# Substitutions in a minibinder against a DUF1330 domain-containing protein

The surface covered by the binder consisted mainly of a helix and the neighboring strands of a DUF1330 domain-containing protein from leotiomyceta. Aromatic and aliphatic side chains lay across this patch, with charged residues interspersed along the helix. The binder was a helical miniprotein of 89 residues. None of its variants was made or assayed, so all structures and outcomes here are computed predictions.

Target sequence, possibly one domain of the protein: MAKWKHLLDNIPSDFPEDKPVFMLNLLQFYDQAQYPTGSKHSPCSGKEAWVVRYVTEFRRLATEAGGFELAYLGLPASKIVGEDGEKWDAVVLVKYTNIETFRKTLGSDDYAVTAAEHRDAALKDWKLIASTQVIIPE

Starting binder sequence: MSEVERKEEKALALLFVFPITLEDLEELRAEFIERGGDPDDFFSAIGEAMEALMESFESEEEFKRYVERAKKDPEARKEMVEFIREKLQ

Backbone model:
């Protein structure tokens, strides 16, 4: 169930540190949340585990770490071009103050014991892509 | 898009904003079910309640100030939760 425990290792060492960072999330929910056997959490859908349980903990942690904004929320989502078998239920763009805010949020011990459990139970698949915004002059 | 889908989309967006805790939500969910609510409807029901609270303000600026107060003041957060609780009944 610790599917993405090394995600912070994938941040390039030269990623800009003094700009807002936009985290593009592609989410595929389990039909039924996949908590470990013996979990205290009541059964629910993957979607509920993510949108209620994970988001609630994430919002608290990201706020404490330096702040975030929900830049885009798209659902339903549908694959137009992609690999066979890919299915994305939602597209979420989260803007963090900077890459360090992202590291502090997802790398904290609190996140590991609260939010990560719900994320792993909720998501059958997840893509996470970091970028910084290019401002296009008129 | 169905009305249920629209309610769920709004609920998701509002859960990013409202400083409601997971403990608050679990209590509200349990009460909703105890009163005969279908667990599958809780997500849309909580979204409707949060929307009603947001719409009770005269402006987006007033709503944002309310949210900021609820983040900092436990009594303000309790008031927010009680409004949501009333709308779930």
């Amino acid at each position: 169930m610790a599917k993405w425990k090394h995600l912070l290792d994938n941040i390039p060492s030269d990623f800009p540190e003094d700009k807002p960072v936009f985290m593009l999330n592609l989410l595929q929910f389990y039909d039924q949340a996949q908590y470990p056997t013996g979990s205290k959490h009541s059964p629910c859908s993957g979607k509920e585990a993510w949108v209620v349980r994970y988001v609630t903990e994430f919002r608290r942690l990201a706020t404490e770490a330096g702040g975030f904004e929900l830049a885009y929320l798209g659902l339903p989502a549908s694959k137009i071009v992609g690999e066979d078998g890919e299915k994305w239920d939602a597209v979420v763009l989260v803007k963090y103050t900077n890459i360090e805010t992202f590291r502090k949020t997802l790398g904290s011990d609190d996140y590991a014991v609260t939010a990560a459990e719900h994320r792993d139970a909720a998501l059958k698949d997840w893509k996470l892509i970091a970028s910084t915004q290019v401002i296009i002059p008129e | 898009m169905s009305e249920v889908e629209r309610k769920e989309e709004k609920a998701l967006a509002l859960l990013f904003v409202f400083p409601i805790t997971l403990e608050d939500l679990e209590e509200l969910r349990a009460e909703f079910i105890e009163r005969g609510g279908d667990p599958d409807d809780f997500f849309s029901a909580i979204g409707e309640a949060m929307e009603a609270l947001m719409e009770s303000f005269e402006s987006e600026e007033e709503f944002k100030r309310y949210v900021e107060r609820a983040k900092k003041d436990p009594e303000a957060r309790k008031e927010m939760v009680e409004f949501i609780r009333e709308k779930l009944q």

In the starting model, the binder's first helix lay against the target's helix and strands, the following loop ran past target Arg59, and its second and third helices also met the target helix. Each mutant was compared with the current lead, initially the starting binder.

## 1. Leucine 22 to valine

Leu22, in the binder's second helix, rested against target Arg53, Glu57 and His118. Valine in its place was disfavored by the calculation. The mutant gave no reliable bound structure, so its contacts could not be read. Valine is shorter and branches closer to the backbone, which may have cost both reach and helix stability.

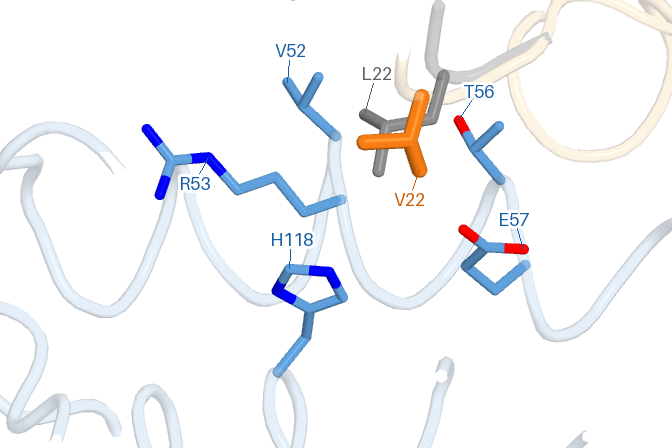
Binder leucine 22 to valine, with the old side chain gray, the new one orange, and target residues including Arg53, Glu57 and His118 blue. Each close-up shows one of several predicted models, with close polar atoms joined by dashes; the text counts only contacts that most of the models share.

## 2. Alanine 13 to glycine

Ala13, in the binder's first helix, only grazed target Leu70 and Leu73. Predicted binding was about the same with glycine, and the current lead was kept. Gly13 still brushed Leu73, while binder Phe43 picked up target Lys47. The alanine methyl group apparently contributed little.

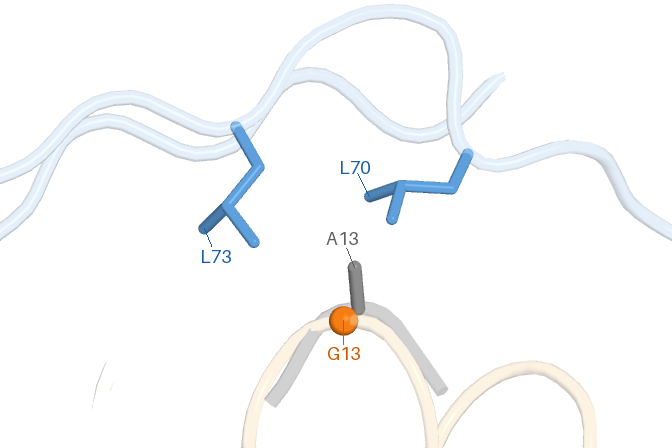
Binder alanine 13 to glycine, beside target Leu70 and Leu73.

## 3. Leucine 25 to isoleucine

From the second helix, binder Leu25 leaned on target Val52 and Thr56. The calculation showed no real preference for isoleucine, so leucine stayed. Ile25 kept the same partners, and binder Leu22 also reached Thr56. An aliphatic side chain of equal size seemed to serve here despite its different branching.

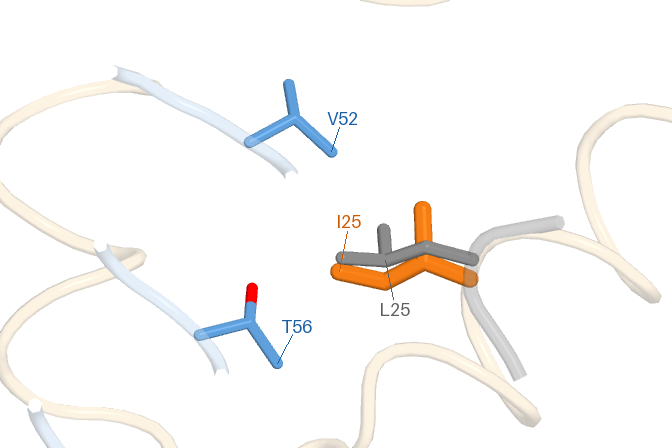
Binder leucine 25 to isoleucine, with target Val52 and Thr56.

## 4. Leucine 12 to arginine

Binder Leu12, in the first helix, sat against target Trp50, Val51 and Leu73. The arginine mutant was predicted to bind more weakly. It could not be placed on the target with confidence. A likely cause was the cost of stripping water from a charged group to set it among nonpolar side chains.

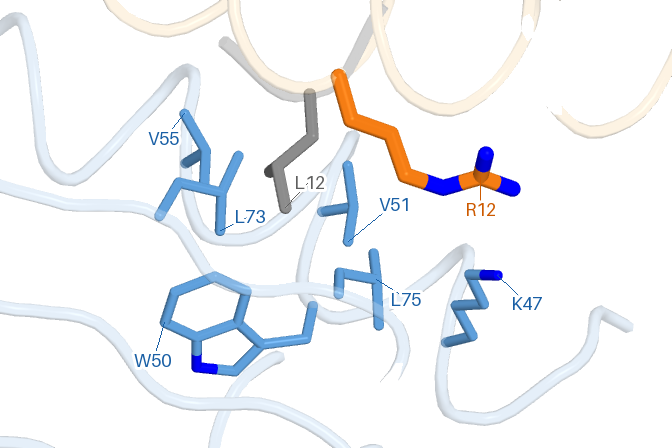
Binder leucine 12 to arginine, among target residues including Trp50, Val51 and Leu73.

## 5. Leucine 25 to arginine

Arginine replaced binder Leu25, which covered target Val52 and Thr56. This substitution was predicted to destabilize the complex. No dependable binding geometry emerged, but the contrast with isoleucine suggested that this small patch suited a compact hydrocarbon better than a long, charged side chain.

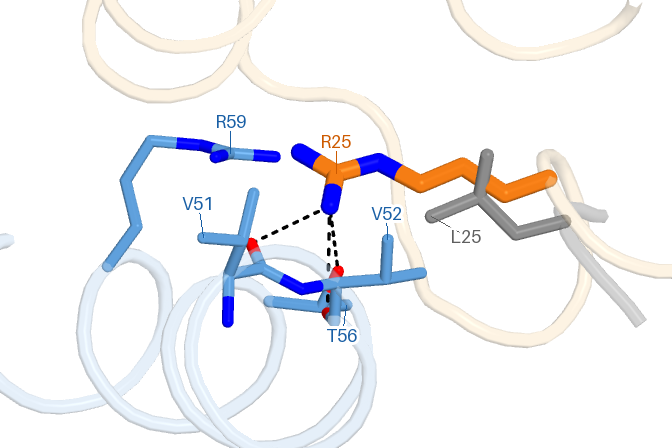
Binder leucine 25 to arginine, near target Val51, Val52, Thr56 and Arg59.

## 6. Leucine 22 to phenylalanine

Binder Leu22, in contact with target Arg53, Glu57 and His118, was exchanged for an aromatic residue. The calculation disfavored the mutant. Its position on the target was too uncertain to assign contacts. Since the smaller valine had also lost ground, hydrophobicity alone seemed insufficient, and leucine's shape probably mattered.

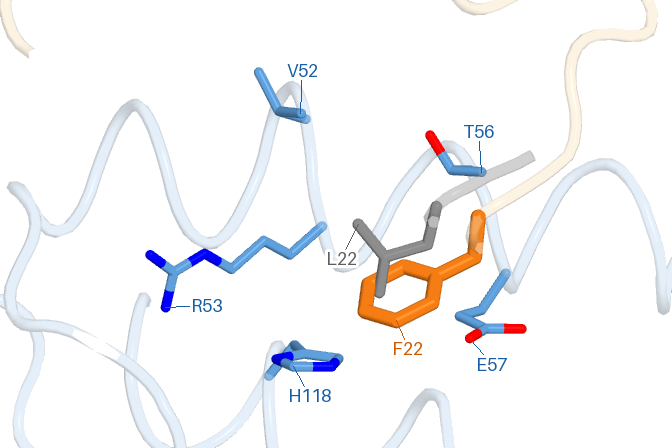
Binder leucine 22 to phenylalanine, near target Arg53, Glu57 and His118.

## 7. Glutamate 9 to alanine

Glu9, in the binder's first helix, lay against Leu75 in a target loop. With alanine there, the binder was predicted to bind much more tightly, and this mutant became the current lead.

Ala9 kept the contact with Leu75, and binder Phe43 gained packing against target Lys47 and Glu48. The substitution may have relieved the cost of holding a carboxylate against a nonpolar side chain. Alanine's strong helical preference could also have helped.

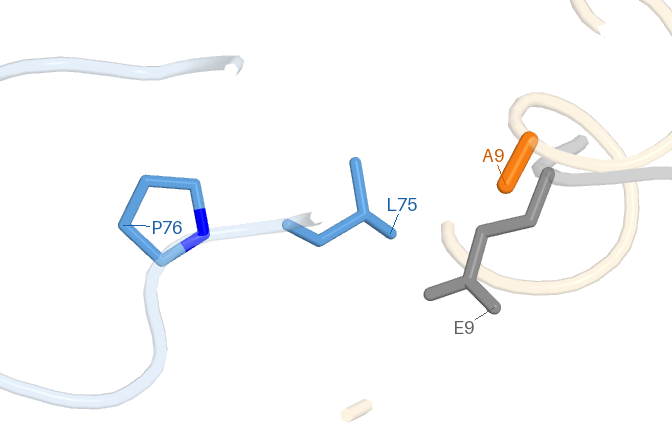
Binder glutamate 9 to alanine, beside target Leu75 and Pro76.

## 8. Leucine 22 to lysine

In the current lead, binder Leu22 touched target Arg53 and Glu57. Weaker binding was predicted for the lysine mutant, which was set aside.

Lys22 kept those partners and formed a salt bridge with Glu57, but binder Glu23 now lay near that same acidic residue. Binder Leu15 lost target Val52 and binder Leu25 lost target Thr56, although a close approach of like charges between binder Arg29 and target Arg53 also disappeared. The salt bridge apparently did not repay the lost packing and the new repulsion.

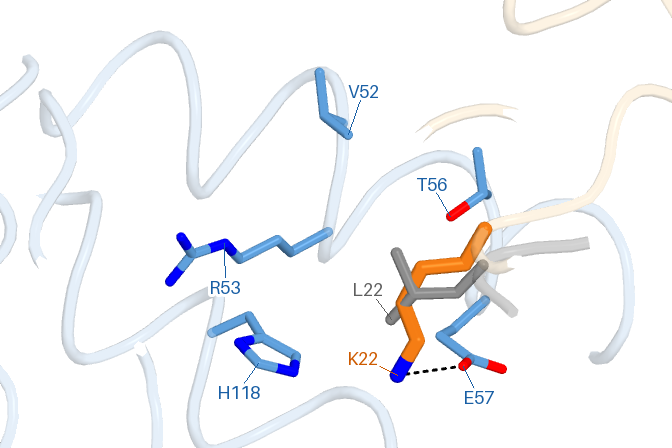
Binder leucine 22 to lysine, with target residues including Arg53, Thr56 and Glu57.

## 9. Leucine 15 to phenylalanine

Binder Leu15, in the first helix, contacted target Val51 and Val52 while its backbone hydrogen-bonded to target Arg59. Phenylalanine was predicted to destabilize the complex. Phe15 preserved these interactions; elsewhere, binder Phe16 gained target Trp50 and binder Phe43 lost target Glu48. The larger ring may have shifted the neighboring packing, though the contacts gave no clear explanation.

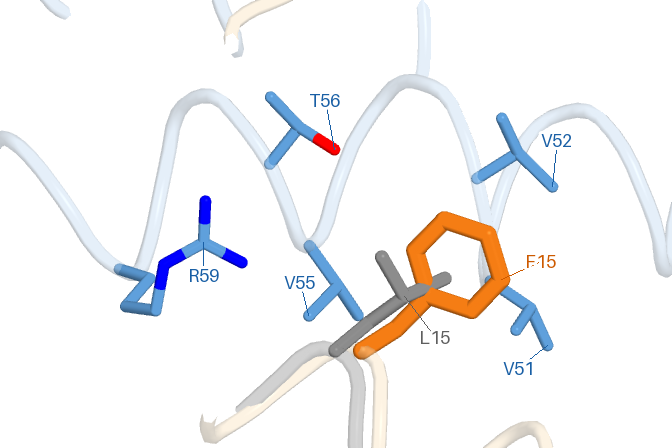
Binder leucine 15 to phenylalanine, near target Val51, Val52 and Arg59.

## 10. Methionine 1 to arginine

At the binder's amino terminus, Met1 touched target Leu75. Arginine left the computed stability of the complex essentially unchanged and was not carried forward. Arg1 made no consistent contact with the target, which suggested that the methionine contact had been dispensable.

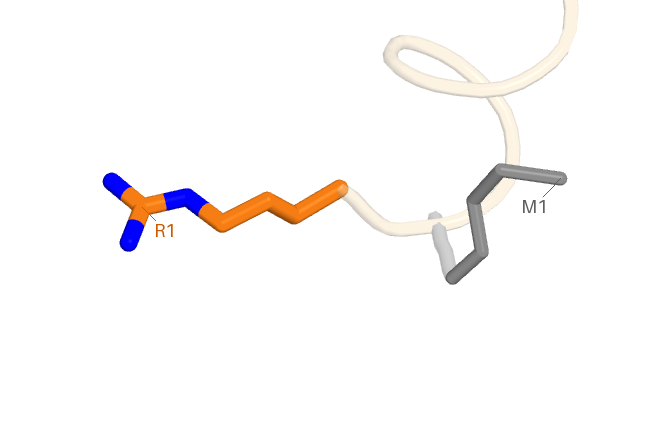
Binder methionine 1 to arginine, with the old binder superimposed on the new pose and no target residue near enough to draw.

## 11. Phenylalanine 18 to leucine

Phe18, in the loop after the binder's first helix, engaged target Arg59 through a backbone hydrogen bond. The calculation strongly favored leucine, which joined Ala9 in the current lead.

Leu18 made the same hydrogen bond, and the contacts did not account for the large gain. Possibly the smaller side chain let the loop settle more easily into its bound shape.

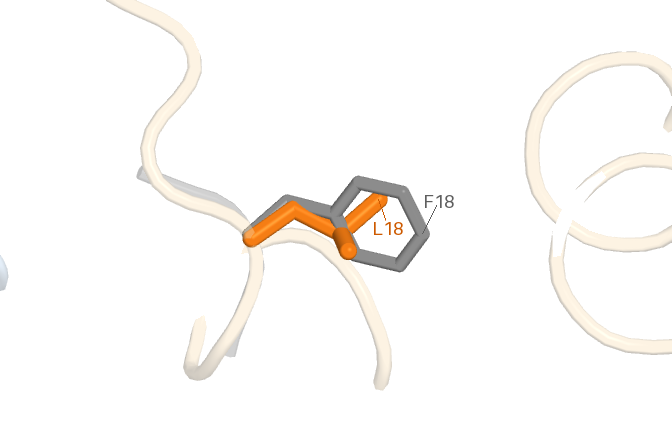
Binder phenylalanine 18 to leucine, with no target residue near enough to draw.

## 12. Leucine 25 to phenylalanine

Binder Leu25 still bridged target Val52 and Thr56 when phenylalanine was substituted. The mutant was predicted to bind far more weakly. Phe25 retained only Val52, and binder Phe43 lost target Glu48, while binder Met1 and Ala9 settled against target Leu75. Taken with isoleucine and arginine, this pointed to a site suited to medium-sized aliphatic groups, where a rigid ring fitted poorly.

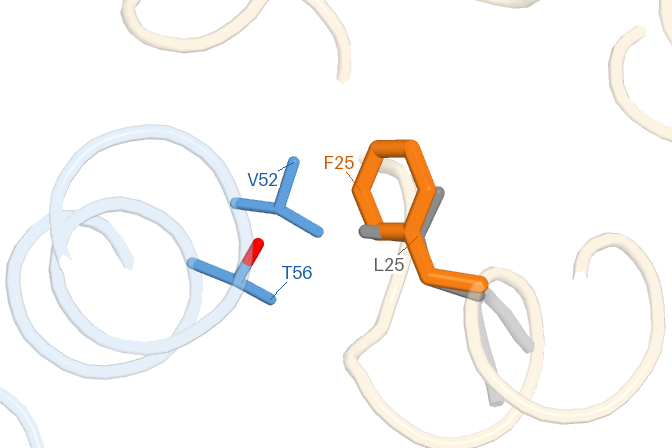
Binder leucine 25 to phenylalanine, beside target Val52 and Thr56.

## 13. Leucine 22 to histidine

Binder Leu22 now lay across target Arg53, Thr56 and Glu57. Histidine was strongly disfavored by the calculation. His22 kept Arg53 and Glu57 but lost Thr56, and binder Met1 and Ala9 again met target Leu75. A flat, polar ring probably matched this surface poorly, consistent with the need for leucine's shape suggested by valine, phenylalanine and lysine.

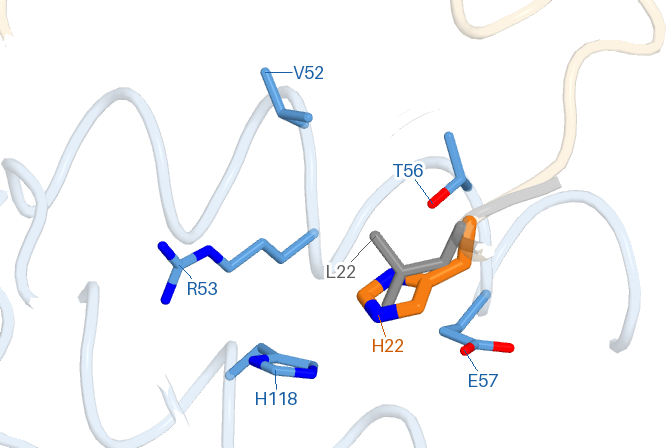
Binder leucine 22 to histidine, near target Arg53, Thr56 and Glu57.

## 14. Phenylalanine 43 to leucine

From the binder's third helix, Phe43 spread over target Lys47, Glu48, Val51 and Val52. Leucine was predicted to stabilize the complex, and it was carried forward with Ala9 and Leu18.

Leu43 touched only Lys47 and Val51, so broader contact could not explain the gain. The smaller side chain may have allowed the binder's helices to sit against the target with less strain.

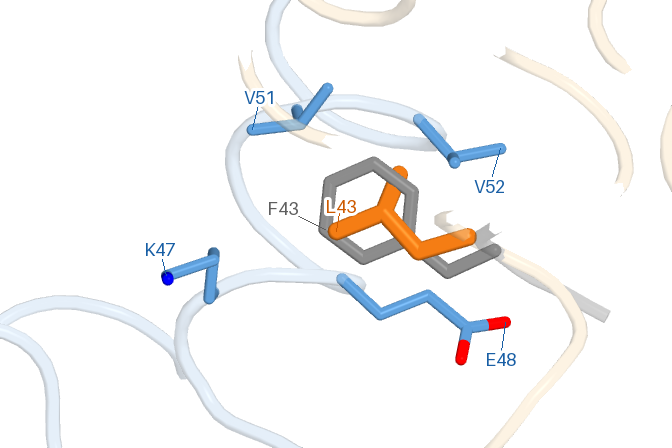
Binder phenylalanine 43 to leucine, with target Lys47, Glu48, Val51 and Val52.

## 15. Valine 17 to glutamate

Val17, at the end of the binder's first helix, made only glancing contact with target Arg59. Glutamate was neither favored nor disfavored by the calculation, and valine was retained. Glu17 likewise just skimmed Arg59 and formed no salt bridge, presumably because it was poorly placed to pair with the opposite charge.

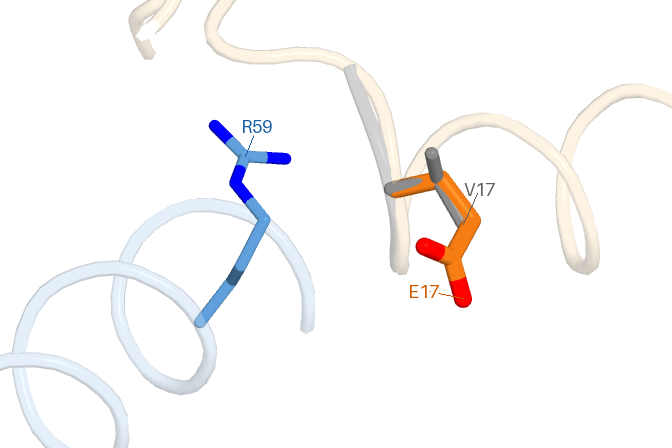
Binder valine 17 to glutamate, beside target Arg59.

## 16. Alanine 9 to arginine

In the current lead, binder Ala9 lightly brushed target Leu73 and Leu75. The arginine mutant was predicted to bind about equally well, so alanine remained.

Arg9 lay along Leu75 and hydrogen-bonded to its backbone. Binder Leu12 also reached Leu75, while binder Phe16 lost target Val92. Because a long, positive side chain was tolerated, the drawback of the original glutamate was more likely its negative charge than its size.

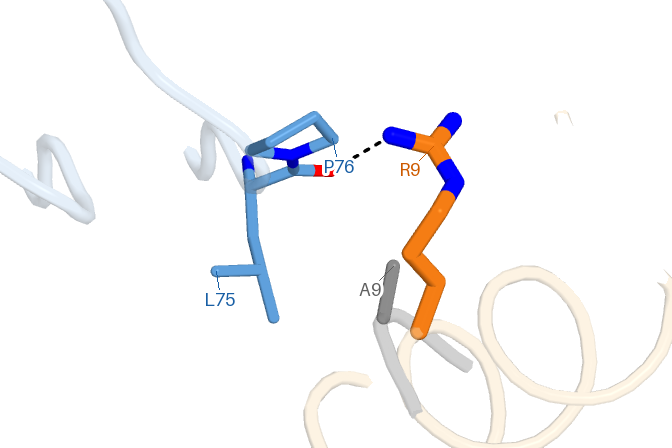
Binder alanine 9 to arginine, with target Leu75 and Pro76.

## 17. Glutamate 5 to arginine

Binder Glu5, early in the first helix, scarcely reached target Leu75. Reversing its charge had no appreciable effect on predicted binding, and the current lead stood. Arg5 grazed target Leu75 and Pro76. This position was probably too peripheral for its charge to matter.

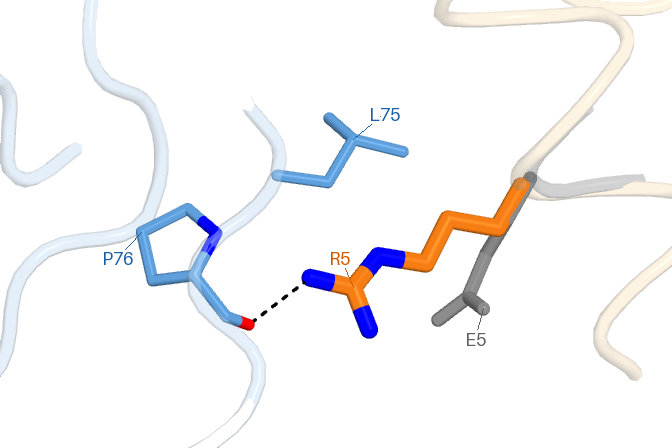
Binder glutamate 5 to arginine, near target Leu75 and Pro76.

## 18. Isoleucine 20 to aspartate

The backbone of Ile20, in the binder's loop, hydrogen-bonded to target Arg59. Aspartate was predicted to destabilize the complex severely.

Asp20 lost the hydrogen bond and hardly touched Arg59, despite their opposite charges. Binder Leu25 also left target Thr56. New packing of binder Met1 and Ala9 on target Leu75, and of binder Glu8 on target Lys47, did not compensate. Isoleucine's side chain may have braced the loop so that its backbone faced the arginine.

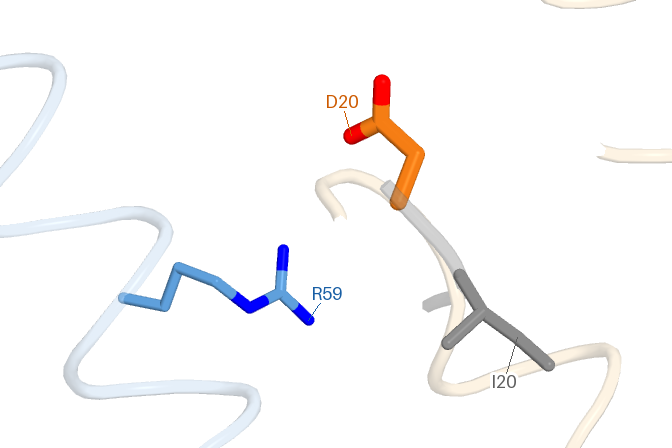
Binder isoleucine 20 to aspartate, beside target Arg59.

## 19. Leucine 12 to phenylalanine

Phenylalanine replaced binder Leu12, which rested on target Trp50, Val51 and Leu73. The calculation rated the two designs about equally, and leucine was kept. Phe12 held those partners and extended to target Phe29, Leu75, Ala90 and Val92, while binder Phe16 gave up Val92. The site seemed to accept either hydrophobic residue, with the ring partly taking over its neighbor's surface.

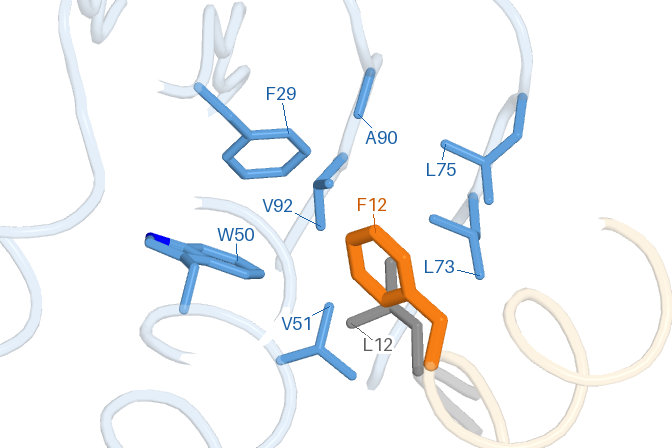
Binder leucine 12 to phenylalanine, among target residues including Phe29, Trp50, Val51, Leu73 and Val92.

## The final lead and the target's preferences

The best design of the series was mutant 14, which combined glutamate 9 to alanine, phenylalanine 18 to leucine and phenylalanine 43 to leucine. It was predicted to bind much more tightly than the starting binder, and its interface was modelled with confidence.

Final binder sequence: MSEVERKEAKALALLFVLPITLEDLEELRAEFIERGGDPDDFLSAIGEAMEALMESFESEEEFKRYVERAKKDPEARKEMVEFIREKLQ

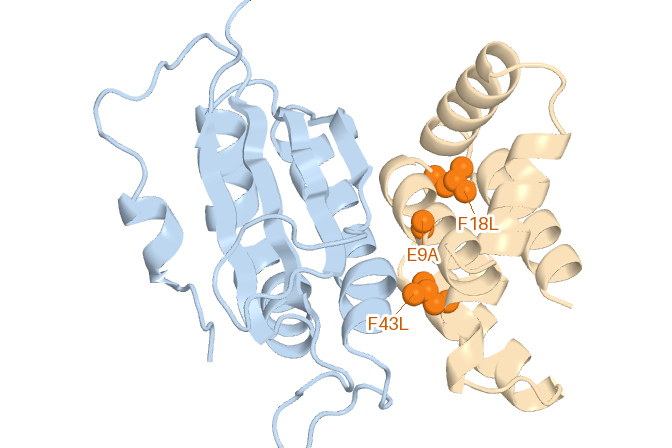
The whole final complex, with the target pale blue, the binder pale orange and the side chains that differ from the start as orange spheres.

The predictions favored a hydrophobic face on the binder's first helix. Binder Leu12 covered target Trp50, Val51 and Leu73, where phenylalanine was tolerated and arginine was not. At binder position 15, against target Val51 and Val52, leucine was preferred to phenylalanine. Binder Phe16 lay on target Val55, Phe58, Phe68, Leu70 and Val92, and salt bridges joined binder Glu8 to target Lys47 and binder Arg29 to target Glu48. These last three binder positions were never varied, so their value was inferred from the model alone.

Target Arg59 was held by the binder's backbone at positions 15, 18 and 20. Side chains still mattered in this loop region, with leucine favored over phenylalanine at 18 and isoleucine over aspartate at 20. Along the target helix, the calculations favored medium-sized aliphatic binder residues: leucine at 22 against target Arg53, Thr56 and Glu57, leucine or isoleucine at 25 against target Val52 and Thr56, and leucine at 43 against target Lys47 and Val51. Alanine or arginine suited binder position 9, and the substitutions tried at 1, 5, 13 and 17 made little difference.

The predictions argued against acidic residues at binder positions 9 and 20, positive ones at 12, 22 and 25, valine or histidine at 22, and phenylalanine at 15, 18, 22, 25 and 43. Overall, they favored well-fitted aliphatic packing and intact backbone hydrogen bonds to target Arg59 over added bulk or extra charge pairs.